The target is a Tenascin-X-like protein from Sauria, possibly just one domain of it. The site is mostly a surface of strands, with a few loops alongside, and the binder is an antibody Fv.

Target sequence: LSVLDVTSDSVRLYWTVPTGSFDSFLVQYKDADGQPQALPVEGSSREVTVNNLAPSRRYKFNLYGVSGRKRSSPLSTDATTASLT

Starting design: VH: EVQLVESGGGLVQPGGSLRLSCAASGFSLRYSFTHWVRQAPGKGLEWVAVVFVPANFDNYADSVKGRFTISADTSKNTAYLQMNSLRAEDTAVYYCSRWDIYSPDKEYYWGQGTLVTVSS VL: DIQMTQSPSSLSASVGDRVTITCRASQDIDGLHAWYQQKPGKAPKLLIYSTSRLASGVPSRFSGSRSGTDFTLTISSLQPEDFATYYCQQEDLFTFAWTFGQGTKVEIK

In silico complex, binder last:
């Protein structure tokens, strides 16, 4: 799980699946107010953009692979959004 | 302006089928969570199902799994609830509710509801 | 699955009163919590989302808070238009299922 790009209000994440496949993915993070948020992602996708972020803020993202009723151990990354100027 | 309009409700016999529609105007359902919620006469709110098209994701309440199917047609900006094997306990006003993930606030919009009556 | 238990199931209050409604989750699942108002014959109206955020157009006399698994809706000074049934709601952030409380009917006097 890695960061491709950031803006003042978004973060673009990408990942690889070395072997196997998942039905879907789930990205979890805490928003600018500290509230938990989640975003499902199609299982064929290898990137996603997380929007509605505050500028100049550090965020932690957890990625889960989902297959049936099971989810993988999370992969984590951090990103800091760009400042407004 | 954002509007959600439910339709397709009516009277149906037990064991019958009905398809509800939730047409959206003023926004696209392509990046939206869409939920169906029902309310039996004189009762509280009960969640029924959710669809999120970008992830090919759906989920259902246990009371309707195997009988109801939620879907969306983004080209028509409309979500659907296909209800099969209807029972008397499915009698309710059915609401759709929607939130666009690109909206800065997590404020779900609601339609005005469509009545489904399952009776002999 | 999670259950949301509201208390009280009904209450009577006068205009100007401070009203508090509590909703308890059976488990802490890191969900998102909301409050809805519903008047007879109308669709539910969102009041509070994300535990404490006011929805657009909602008067500031409404507020939401959380302590552990207890969620509270407060109306600081009850107004005549606030007679309605109030529902708490939680969204599971893994399954995206919603759970509603049983409702609290607020009546005048």
């Amino acid at each position: 799980l890695s960061v491709l790009d950031v803006t003042s209000d978004s973060v673009r994440l990408y990942w690889t699946v070395p072997t196997g496949s998942f039905d879907s993915f789930l990205v979890q993070y805490k928003d600018a107010d500290g509230q938990p948020q989640a975003l499902p992602v199609e299982g064929s996708s290898r990137e996603v953009t997380v929007n509605n972020l505050a500028p100049s803020r550090r965020y932690k993202f957890n990625l889960y692979g989902v297959s049936g009723r099971k989810r993988s151990s999370p992969l984590s990354t951090d990103a800091t959004t760009a400042s407004l100027t | 302006e954002v509007q959600l309009v439910e339709s397709g409700g009516g009277l149906v016999q037990p064991g019958g089928s009905l398809r509800l529609s939730c047409a959206a105007s003023g926004f696209s359902l392509r990046y939206s969570f869409t939920h169906w919620v029902r309310q039996a006469p004189g009762k509280g709110l009960e969640w029924v199902a959710v669809v999120f098209v970008p992830a090919n994701f759906d989920n259902y309440a246990d009371s309707v799994k195997g009988r109801f199917t939620i879907s969306a047609d983004t080209s028509k900006n409309t979500a659907y609830l296909q209800m099969n094997s209807l029972r008397a306990e499915d009698t309710a006003v059915y609401y759709c509710s929607r939130w666009d993930i690109y909206s800065p606030d997590k404020e779900y919009y609601w339609g005005q509801g469509t009545l489904v009556t399952v009776s002999s | 699955d999670i259950q949301m238990t509201q208390s009280p199931s009904s209450l009577s209050a006068s205009v100007g009163d401070r009203v508090t409604i509590t909703c308890r989750a059976s488990q802490d699942i890191d969900g998102l919590h909301a409050w809805y108002q519903q008047k007879p014959g109308k669709a539910p109206k969102l009041l509070i989302y994300s535990t404490s955020r006011l929805a657009s157009g909602v008067p500031s006399r409404f507020s939401g808070s959380r302590s552990g698994t207890d969620f509270t809706l407060t109306i600081s000074s009850l107004q005549p238009e606030d007679f309605a049934t109030y529902y708490c709601q939680q969204e599971d952030l893994f399954t995206f299922a919603w759970t509603f409380g049983q409702g609290t009917k607020v009546e005048i006097k």

Numbering runs sequentially along each chain. Every structure and binding effect here is inferred by computation, not observed in an experiment.

At the start, the heavy chain sits around the target's Leu39, Pro40 and Asn52, while the light chain covers Leu26 and Pro36 to Ala38. Each variant is built on, and compared with, the best design so far, called the parent sequence.

## Variant 1: CDR-L1 and L2

Light-chain Asp30Trp + Arg53Lys is predicted to strengthen binding. Asp30 only grazes the target's Pro36, whereas tryptophan lies against Gln28, Lys30 and Pro36. Lys53 keeps the salt bridge to target Asp33 and adds packing there. The broad indole ring plausibly helps by covering more surface, though the two mutations are not separated. Both enter the parent sequence.

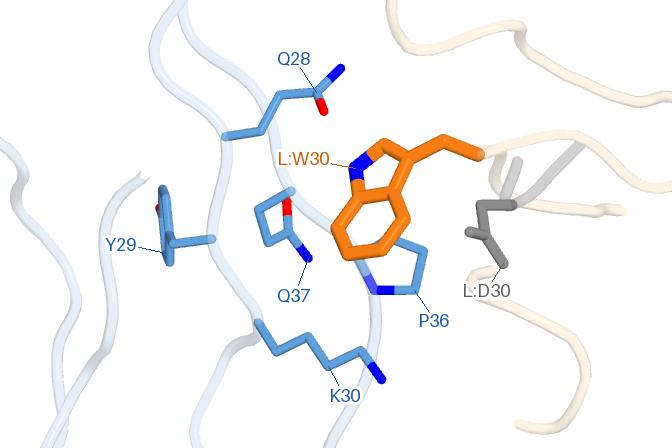
Light-chain Asp30Trp near target Gln28, Lys30 and Pro36, with the old side chain gray, the new one orange and the target's residues blue. Throughout, dashed lines are the polar contacts of just the one model drawn; the text counts only contacts that most of the models share.

## Variant 2: CDR-H3 and L2

Heavy-chain Ser103Gly + light-chain Thr51Phe leaves predicted binding about the same. Position 103 hydrogen-bonds to target Asn52 through its backbone, which glycine can still do. Phe51 turns a faint contact with target Gln35 into packing on Gln35 and Pro36, without evident net benefit. The parent sequence stays.

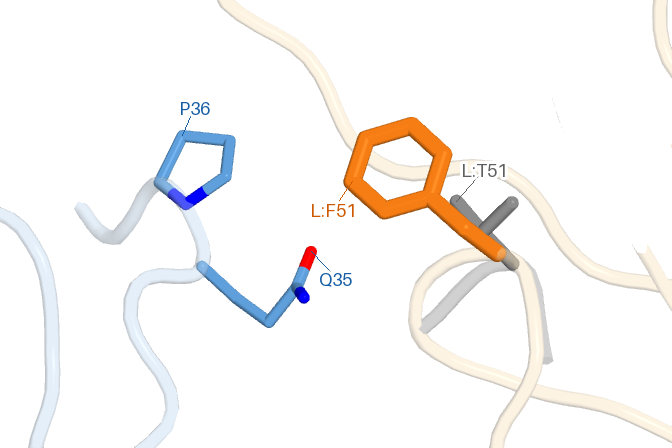
Light-chain Thr51Phe beside target Gln35 and Pro36.

## Variant 3: CDR-H1 and H3

Heavy-chain Phe33Trp + Tyr102Asp + Ser103Gly is far less likely to bind, by the model. In the parent sequence, Phe33 rests on target Pro40 and Tyr102 on Asn51, but the variant cannot be placed reliably. Ser103Gly was tolerated in variant 2, so suspicion falls on the bulkier ring at 33 or the charge replacing a ring at 102.

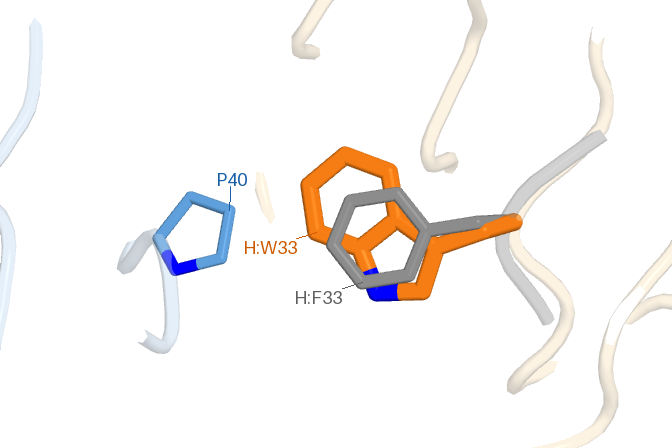
Heavy-chain Phe33Trp near target Pro40, with the variant overlaid on the earlier pose.

## Variant 4: CDR-H2 and H3

Heavy-chain Ala55Pro + Pro104Leu is expected to hurt. Pro55 extends alanine's contacts with target Pro40 and Val41 to Ser24 and Glu42, and Leu104 settles against target Asn52. Meanwhile, heavy-chain Phe52 loses target Leu39, and Ile101 its backbone hydrogen bond to Asn52. Adding one proline and removing another may reshape the loops.

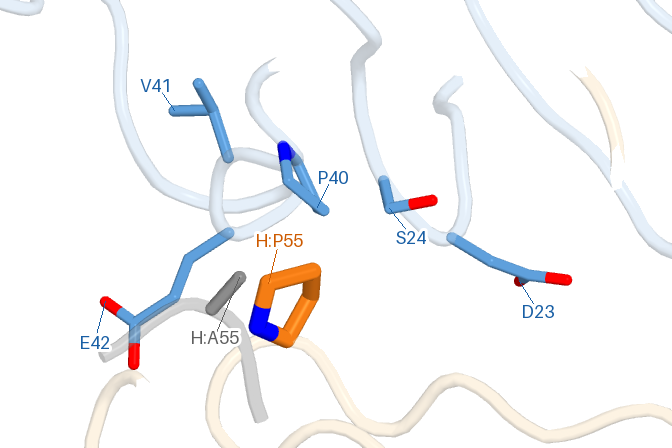
Heavy-chain Ala55Pro with target Ser24 and Pro40 to Glu42.

## Variant 5: CDR-H2, L1 and L3

Heavy-chain Phe52Gly + light-chain Gly31Arg + Leu93Phe sharply weakens predicted binding, leaving no dependable pose. Glycine removes the side chain that lay on target Leu39 and Pro40. Leu93 fitted against target Pro36 to Ala38, and Gly31 skimmed Pro36, so larger residues may crowd that stretch.

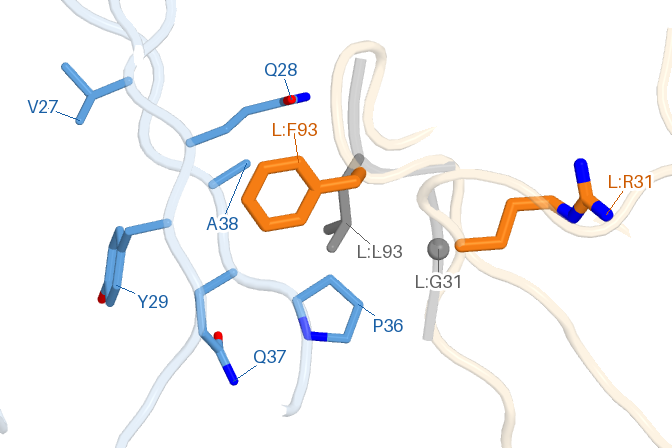
Light-chain Leu93Phe and Gly31Arg near target Gln28 and Pro36 to Ala38, overlaid on the earlier pose.

## Variant 6: CDR-L1 and L3

With light-chain Leu32Asp + Phe94Leu + Phe96Asn, the model finds binding much less likely. Leu32 covered target Pro36, Phe94 met Leu26, Gln28, Tyr64 and Arg71, and Phe96 spanned Leu26, Ala38 and Pro40. No convincing complex emerges, perhaps because two rings vanish from a largely nonpolar patch.

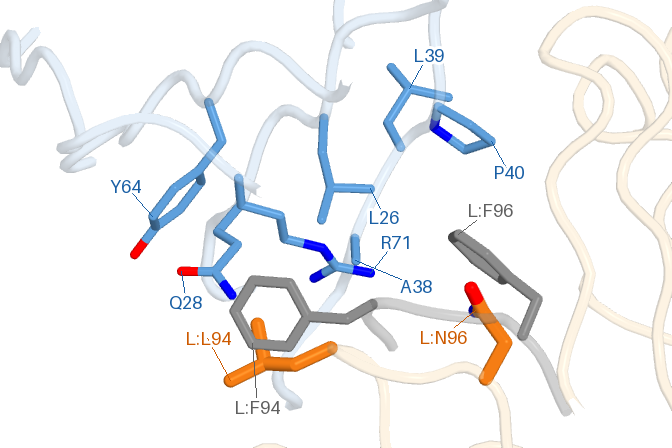
Light-chain Phe94Leu and Phe96Asn near target Leu26, Ala38, Pro40, Tyr64 and Arg71.

## Variant 7: CDR-L1 and L3

Light-chain Trp30Gln + Phe94Val is expected to hurt badly. Both original rings lean on target Gln28, with Trp30 also covering Lys30 and Pro36. The smaller replacements probably cannot fill that space, although the pose is too uncertain to tell.

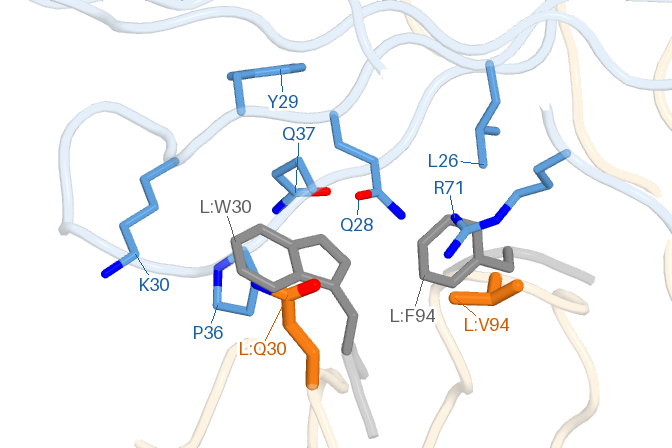
Light-chain Trp30Gln and Phe94Val around target Leu26, Gln28, Lys30 and Pro36.

## Variant 8: CDR-H1, H2 and L1

Predicted binding weakens with heavy-chain Phe33Leu + Asn56Tyr + light-chain Gly31Trp. Leu33 loses phenylalanine's hold on target Pro40, Tyr56 loses a slight contact with Glu42, and Trp31, like glycine, merely brushes Pro36. Heavy-chain Ala55 also comes off target Pro40 and Val41, suggesting that this side of the interface loosens.

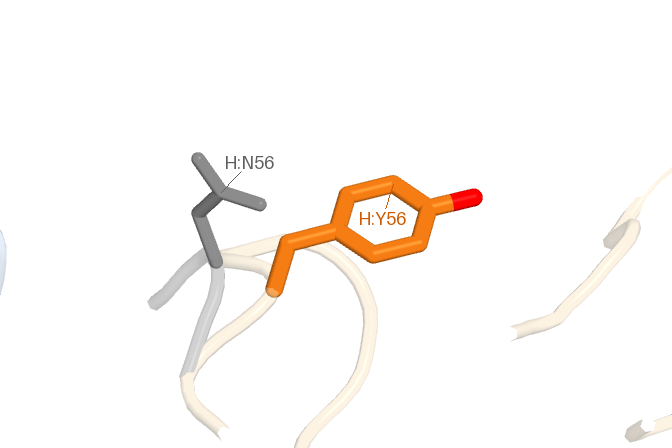
Heavy-chain Asn56Tyr, with the old binder overlaid on the new pose and no target residue close enough to draw.

## Variant 9: CDR-H2 and L2

Heavy-chain Ala55Thr + light-chain Ser50Asp makes little predicted difference. Thr55 adds target Ser24 to alanine's contacts. Ser50 hardly reached target Gln35, while Asp50 hydrogen-bonds to Gln37 but sits near the like-charged Asp31. With some heavy-chain contacts lost too, gains and costs may cancel. The parent sequence is unchanged.

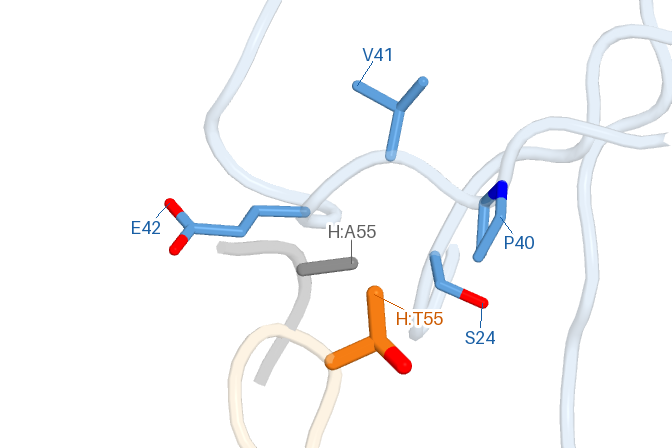
Heavy-chain Ala55Thr beside target Ser24, Pro40 and Val41.

## Variant 10: CDR-H1, L1 and L3

Heavy-chain Phe33Leu + light-chain Gly31Asp + Leu93Met is predicted to weaken binding greatly, and the pose becomes unreliable. Phe33's ring is again missing from target Pro40, a charge appears beside Pro36, and flexible methionine replaces the branched leucine on Pro36 to Ala38. Any of these could be responsible.

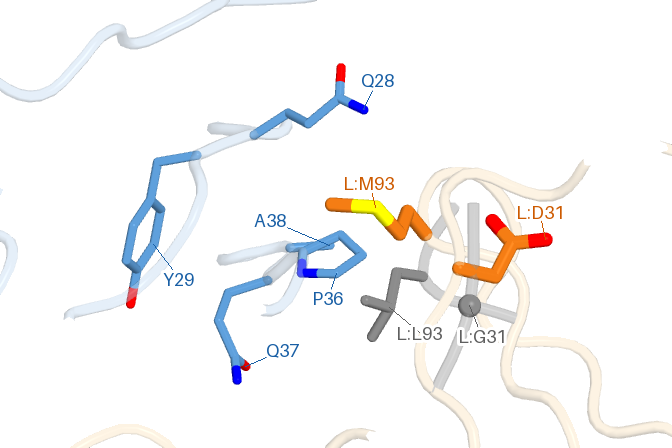
Light-chain Leu93Met and Gly31Asp near target Gln28 and Pro36 to Ala38.

## Variant 11: CDR-H2 and L3

Heavy-chain Pro54Ser + Ala55Val + light-chain Phe96Trp is more likely to bind, by the model. Val55 adds target Ser24 and Glu42 to alanine's contacts, while Ser54, like proline, stays at the fringe of Glu42. Trp96 keeps target Ala38 and Pro40 but gives up Leu26.

Elsewhere, heavy-chain Arg30 gains a salt bridge to target Glu42, and light-chain Trp30 and Thr51 gain hydrogen bonds to the Gln37 backbone and Gln35. These may outweigh lost heavy-chain contacts with target Leu39, Asn51 and Asn52. Pro55 reached the same residues as valine in a losing variant, so that packing alone is an incomplete explanation. All three mutations carry forward.

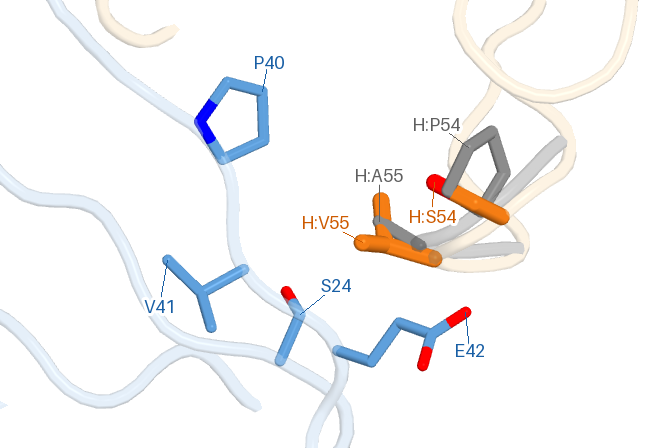
Heavy-chain Ala55Val and Pro54Ser with target Ser24 and Pro40 to Glu42, the old binder overlaid on the new pose.

## Variant 12: CDR-H2, L1 and L3

Heavy-chain Asn59Asp + light-chain Trp30Glu + Trp96Met is expected to hurt severely. Asn59 had no stable contact, but Trp30 covered target Gln28 to Lys30 and Pro36, and Trp96 covered Ala38 and Pro40. No trustworthy pose remains, which again suggests that these surfaces need broad rings.

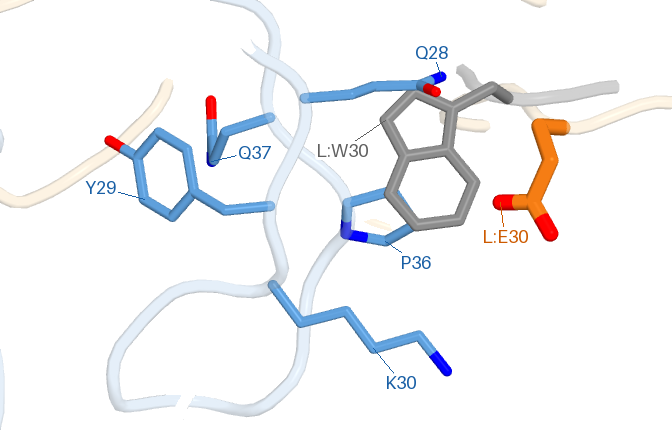
Light-chain Trp30Glu near target Gln28 to Lys30, Pro36 and Gln37.

## Variant 13: CDR-H2, H3 and L1

The model expects heavy-chain Phe52Leu + Pro104Lys + light-chain Leu32Gln to help. Leu52 preserves packing on target Pro40, and Lys104 lies against target Asn52, which proline only skimmed. Gln32 trades packing on target Pro36 for a hydrogen bond to its backbone, a plausible use for a long, neutral amide. Light-chain Lys53 loses a salt bridge to target Asp31. The three mutations join the parent sequence together.

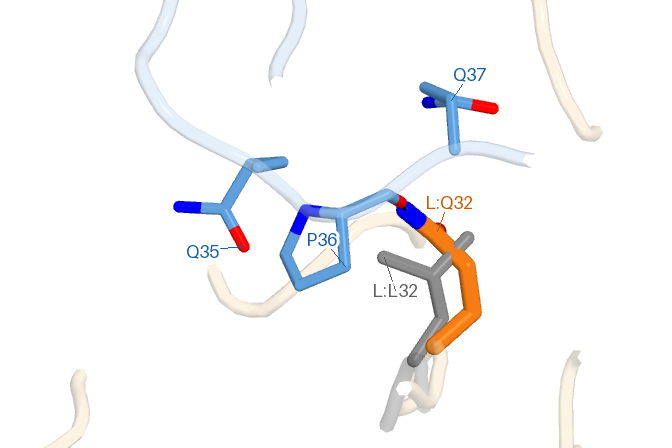
Light-chain Leu32Gln beside target Gln35, Pro36 and Gln37.

## Variant 14: CDR-H2 and H3

Heavy-chain Phe57Ile + Ile101His makes binding much less likely, by the model. Ile57 grazes target Leu26 and Ala38, where phenylalanine had no lasting contact. His101 swaps faint contacts with target Leu39 and Pro40 for a hydrogen bond to Gln37. The pose shifts, and heavy-chain Leu52 loses Pro40 while light-chain Gln32 loses its bond to Pro36, probably costing more than is gained.

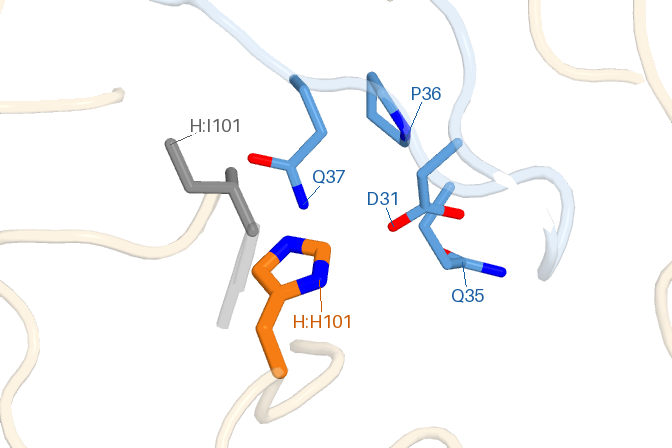
Heavy-chain Ile101His near target Gln35 to Gln37, with the old binder overlaid on the new pose.

## Variant 15: CDR-H2 and H3

Heavy-chain Val53Pro + Asp105Glu + Glu107Pro is predicted to weaken binding. None of these positions steadily touches the target before or after. Heavy-chain Asn59 loses a hydrogen bond to target Arg69, but new polar contacts form with Gln37 and Asp31. The contacts do not explain the result, though the prolines may distort their loops.

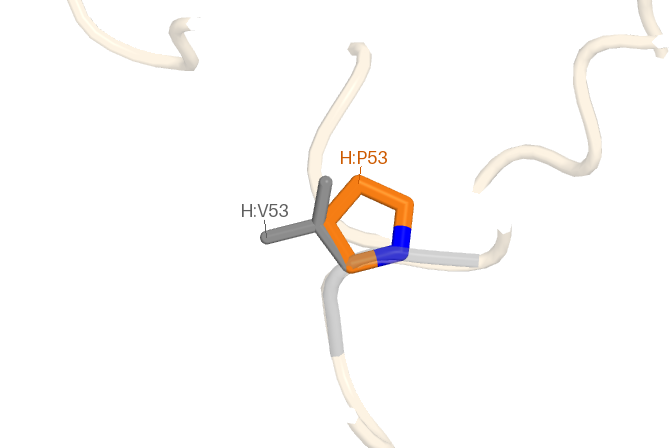
Heavy-chain Val53Pro, with no target residue near enough to draw.

## Variant 16: CDR-H1, H3 and L3

Predicted binding falls steeply with heavy-chain Ser28Asn + Tyr102Gln + light-chain Trp98Leu, and no clear pose survives. Only Tyr102 had a firm contact, on target Leu39, which glutamine is less suited to cover. Trp98 may matter indirectly by supporting the antibody's loops.

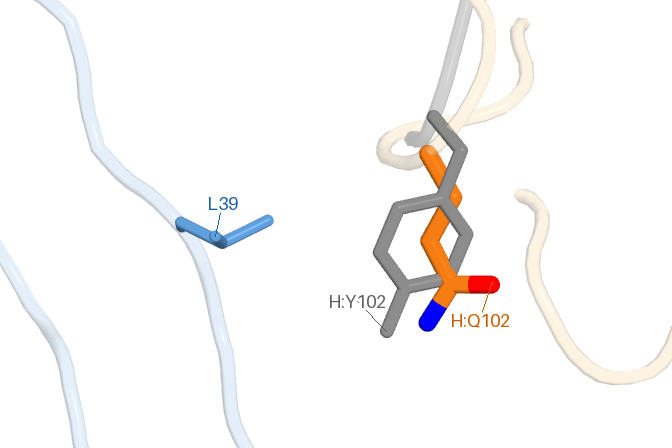
Heavy-chain Tyr102Gln near target Leu39, overlaid on the earlier pose.

## Variant 17: CDR-H1, H3 and L2

Heavy-chain Tyr31Asn + Ile101His + light-chain Thr51Ala is expected to hurt. Positions 31 and 101 remain marginal, near target Glu42 and Leu39 respectively. Alanine lacks the hydroxyl to keep Thr51's hydrogen bond with target Gln35. Heavy-chain Tyr102 gains contacts with target Pro40, but light-chain Gln32 loses its bond to Pro36 and Phe94 leaves Gln28, as in the other His101 variant.

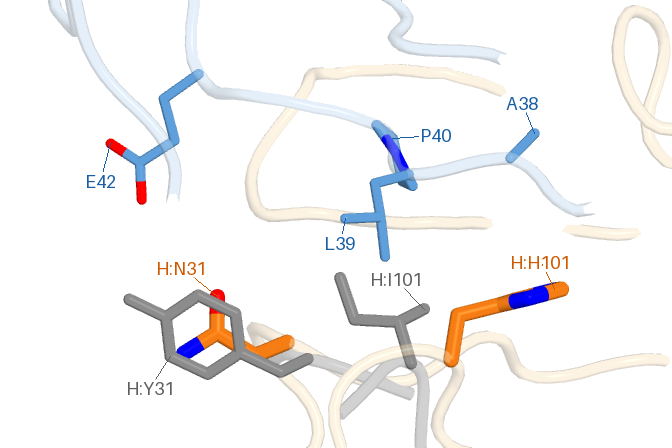
Heavy-chain Ile101His and Tyr31Asn near target Ala38 to Pro40 and Glu42.

## What the target wants

Variant 13, which inherits the mutations of variants 1 and 11, is the best design. It is far more likely to bind than the starting design, by the model, although its predicted interface is only moderately confident.

Final design: VH: EVQLVESGGGLVQPGGSLRLSCAASGFSLRYSFTHWVRQAPGKGLEWVAVVLVSVNFDNYADSVKGRFTISADTSKNTAYLQMNSLRAEDTAVYYCSRWDIYSKDKEYYWGQGTLVTVSS VL: DIQMTQSPSSLSASVGDRVTITCRASQDIWGQHAWYQQKPGKAPKLLIYSTSKLASGVPSRFSGSRSGTDFTLTISSLQPEDFATYYCQQEDLFTWAWTFGQGTKVEIK

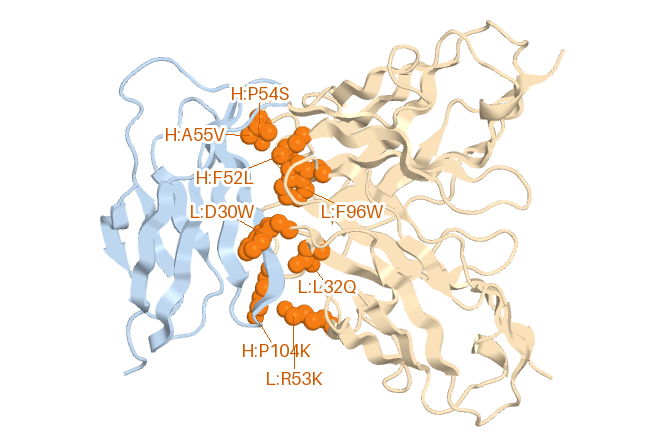
The final complex, with the target pale blue, the binder pale orange and side chains that differ from the start as orange spheres.

The predictions favor aromatic cover on the target's strands, with light-chain Trp30 over Gln28 to Lys30 and Pro36, Phe94 on Leu26 and Tyr64, and Trp96 on Ala38 and Pro40. Light-chain Leu93 fits along Pro36 to Ala38. On the heavy chain, they favor Phe33, Leu52 and a compact Val55 around target Pro40, with Tyr102 on Leu39.

Polar partners complete the modelled interface. Heavy-chain Arg30 and light-chain Lys53 pair with the target's acidic Glu42 and Asp33, while light-chain Gln32 and Thr51 hydrogen-bond to the Pro36 backbone and Gln35.

The predictions disfavor removing those rings, replacing light-chain Gly31 or Leu93, putting histidine at heavy-chain 101, and adding prolines to the heavy-chain loops. Every variant combines mutations, so these are patterns across variants and not isolated effects.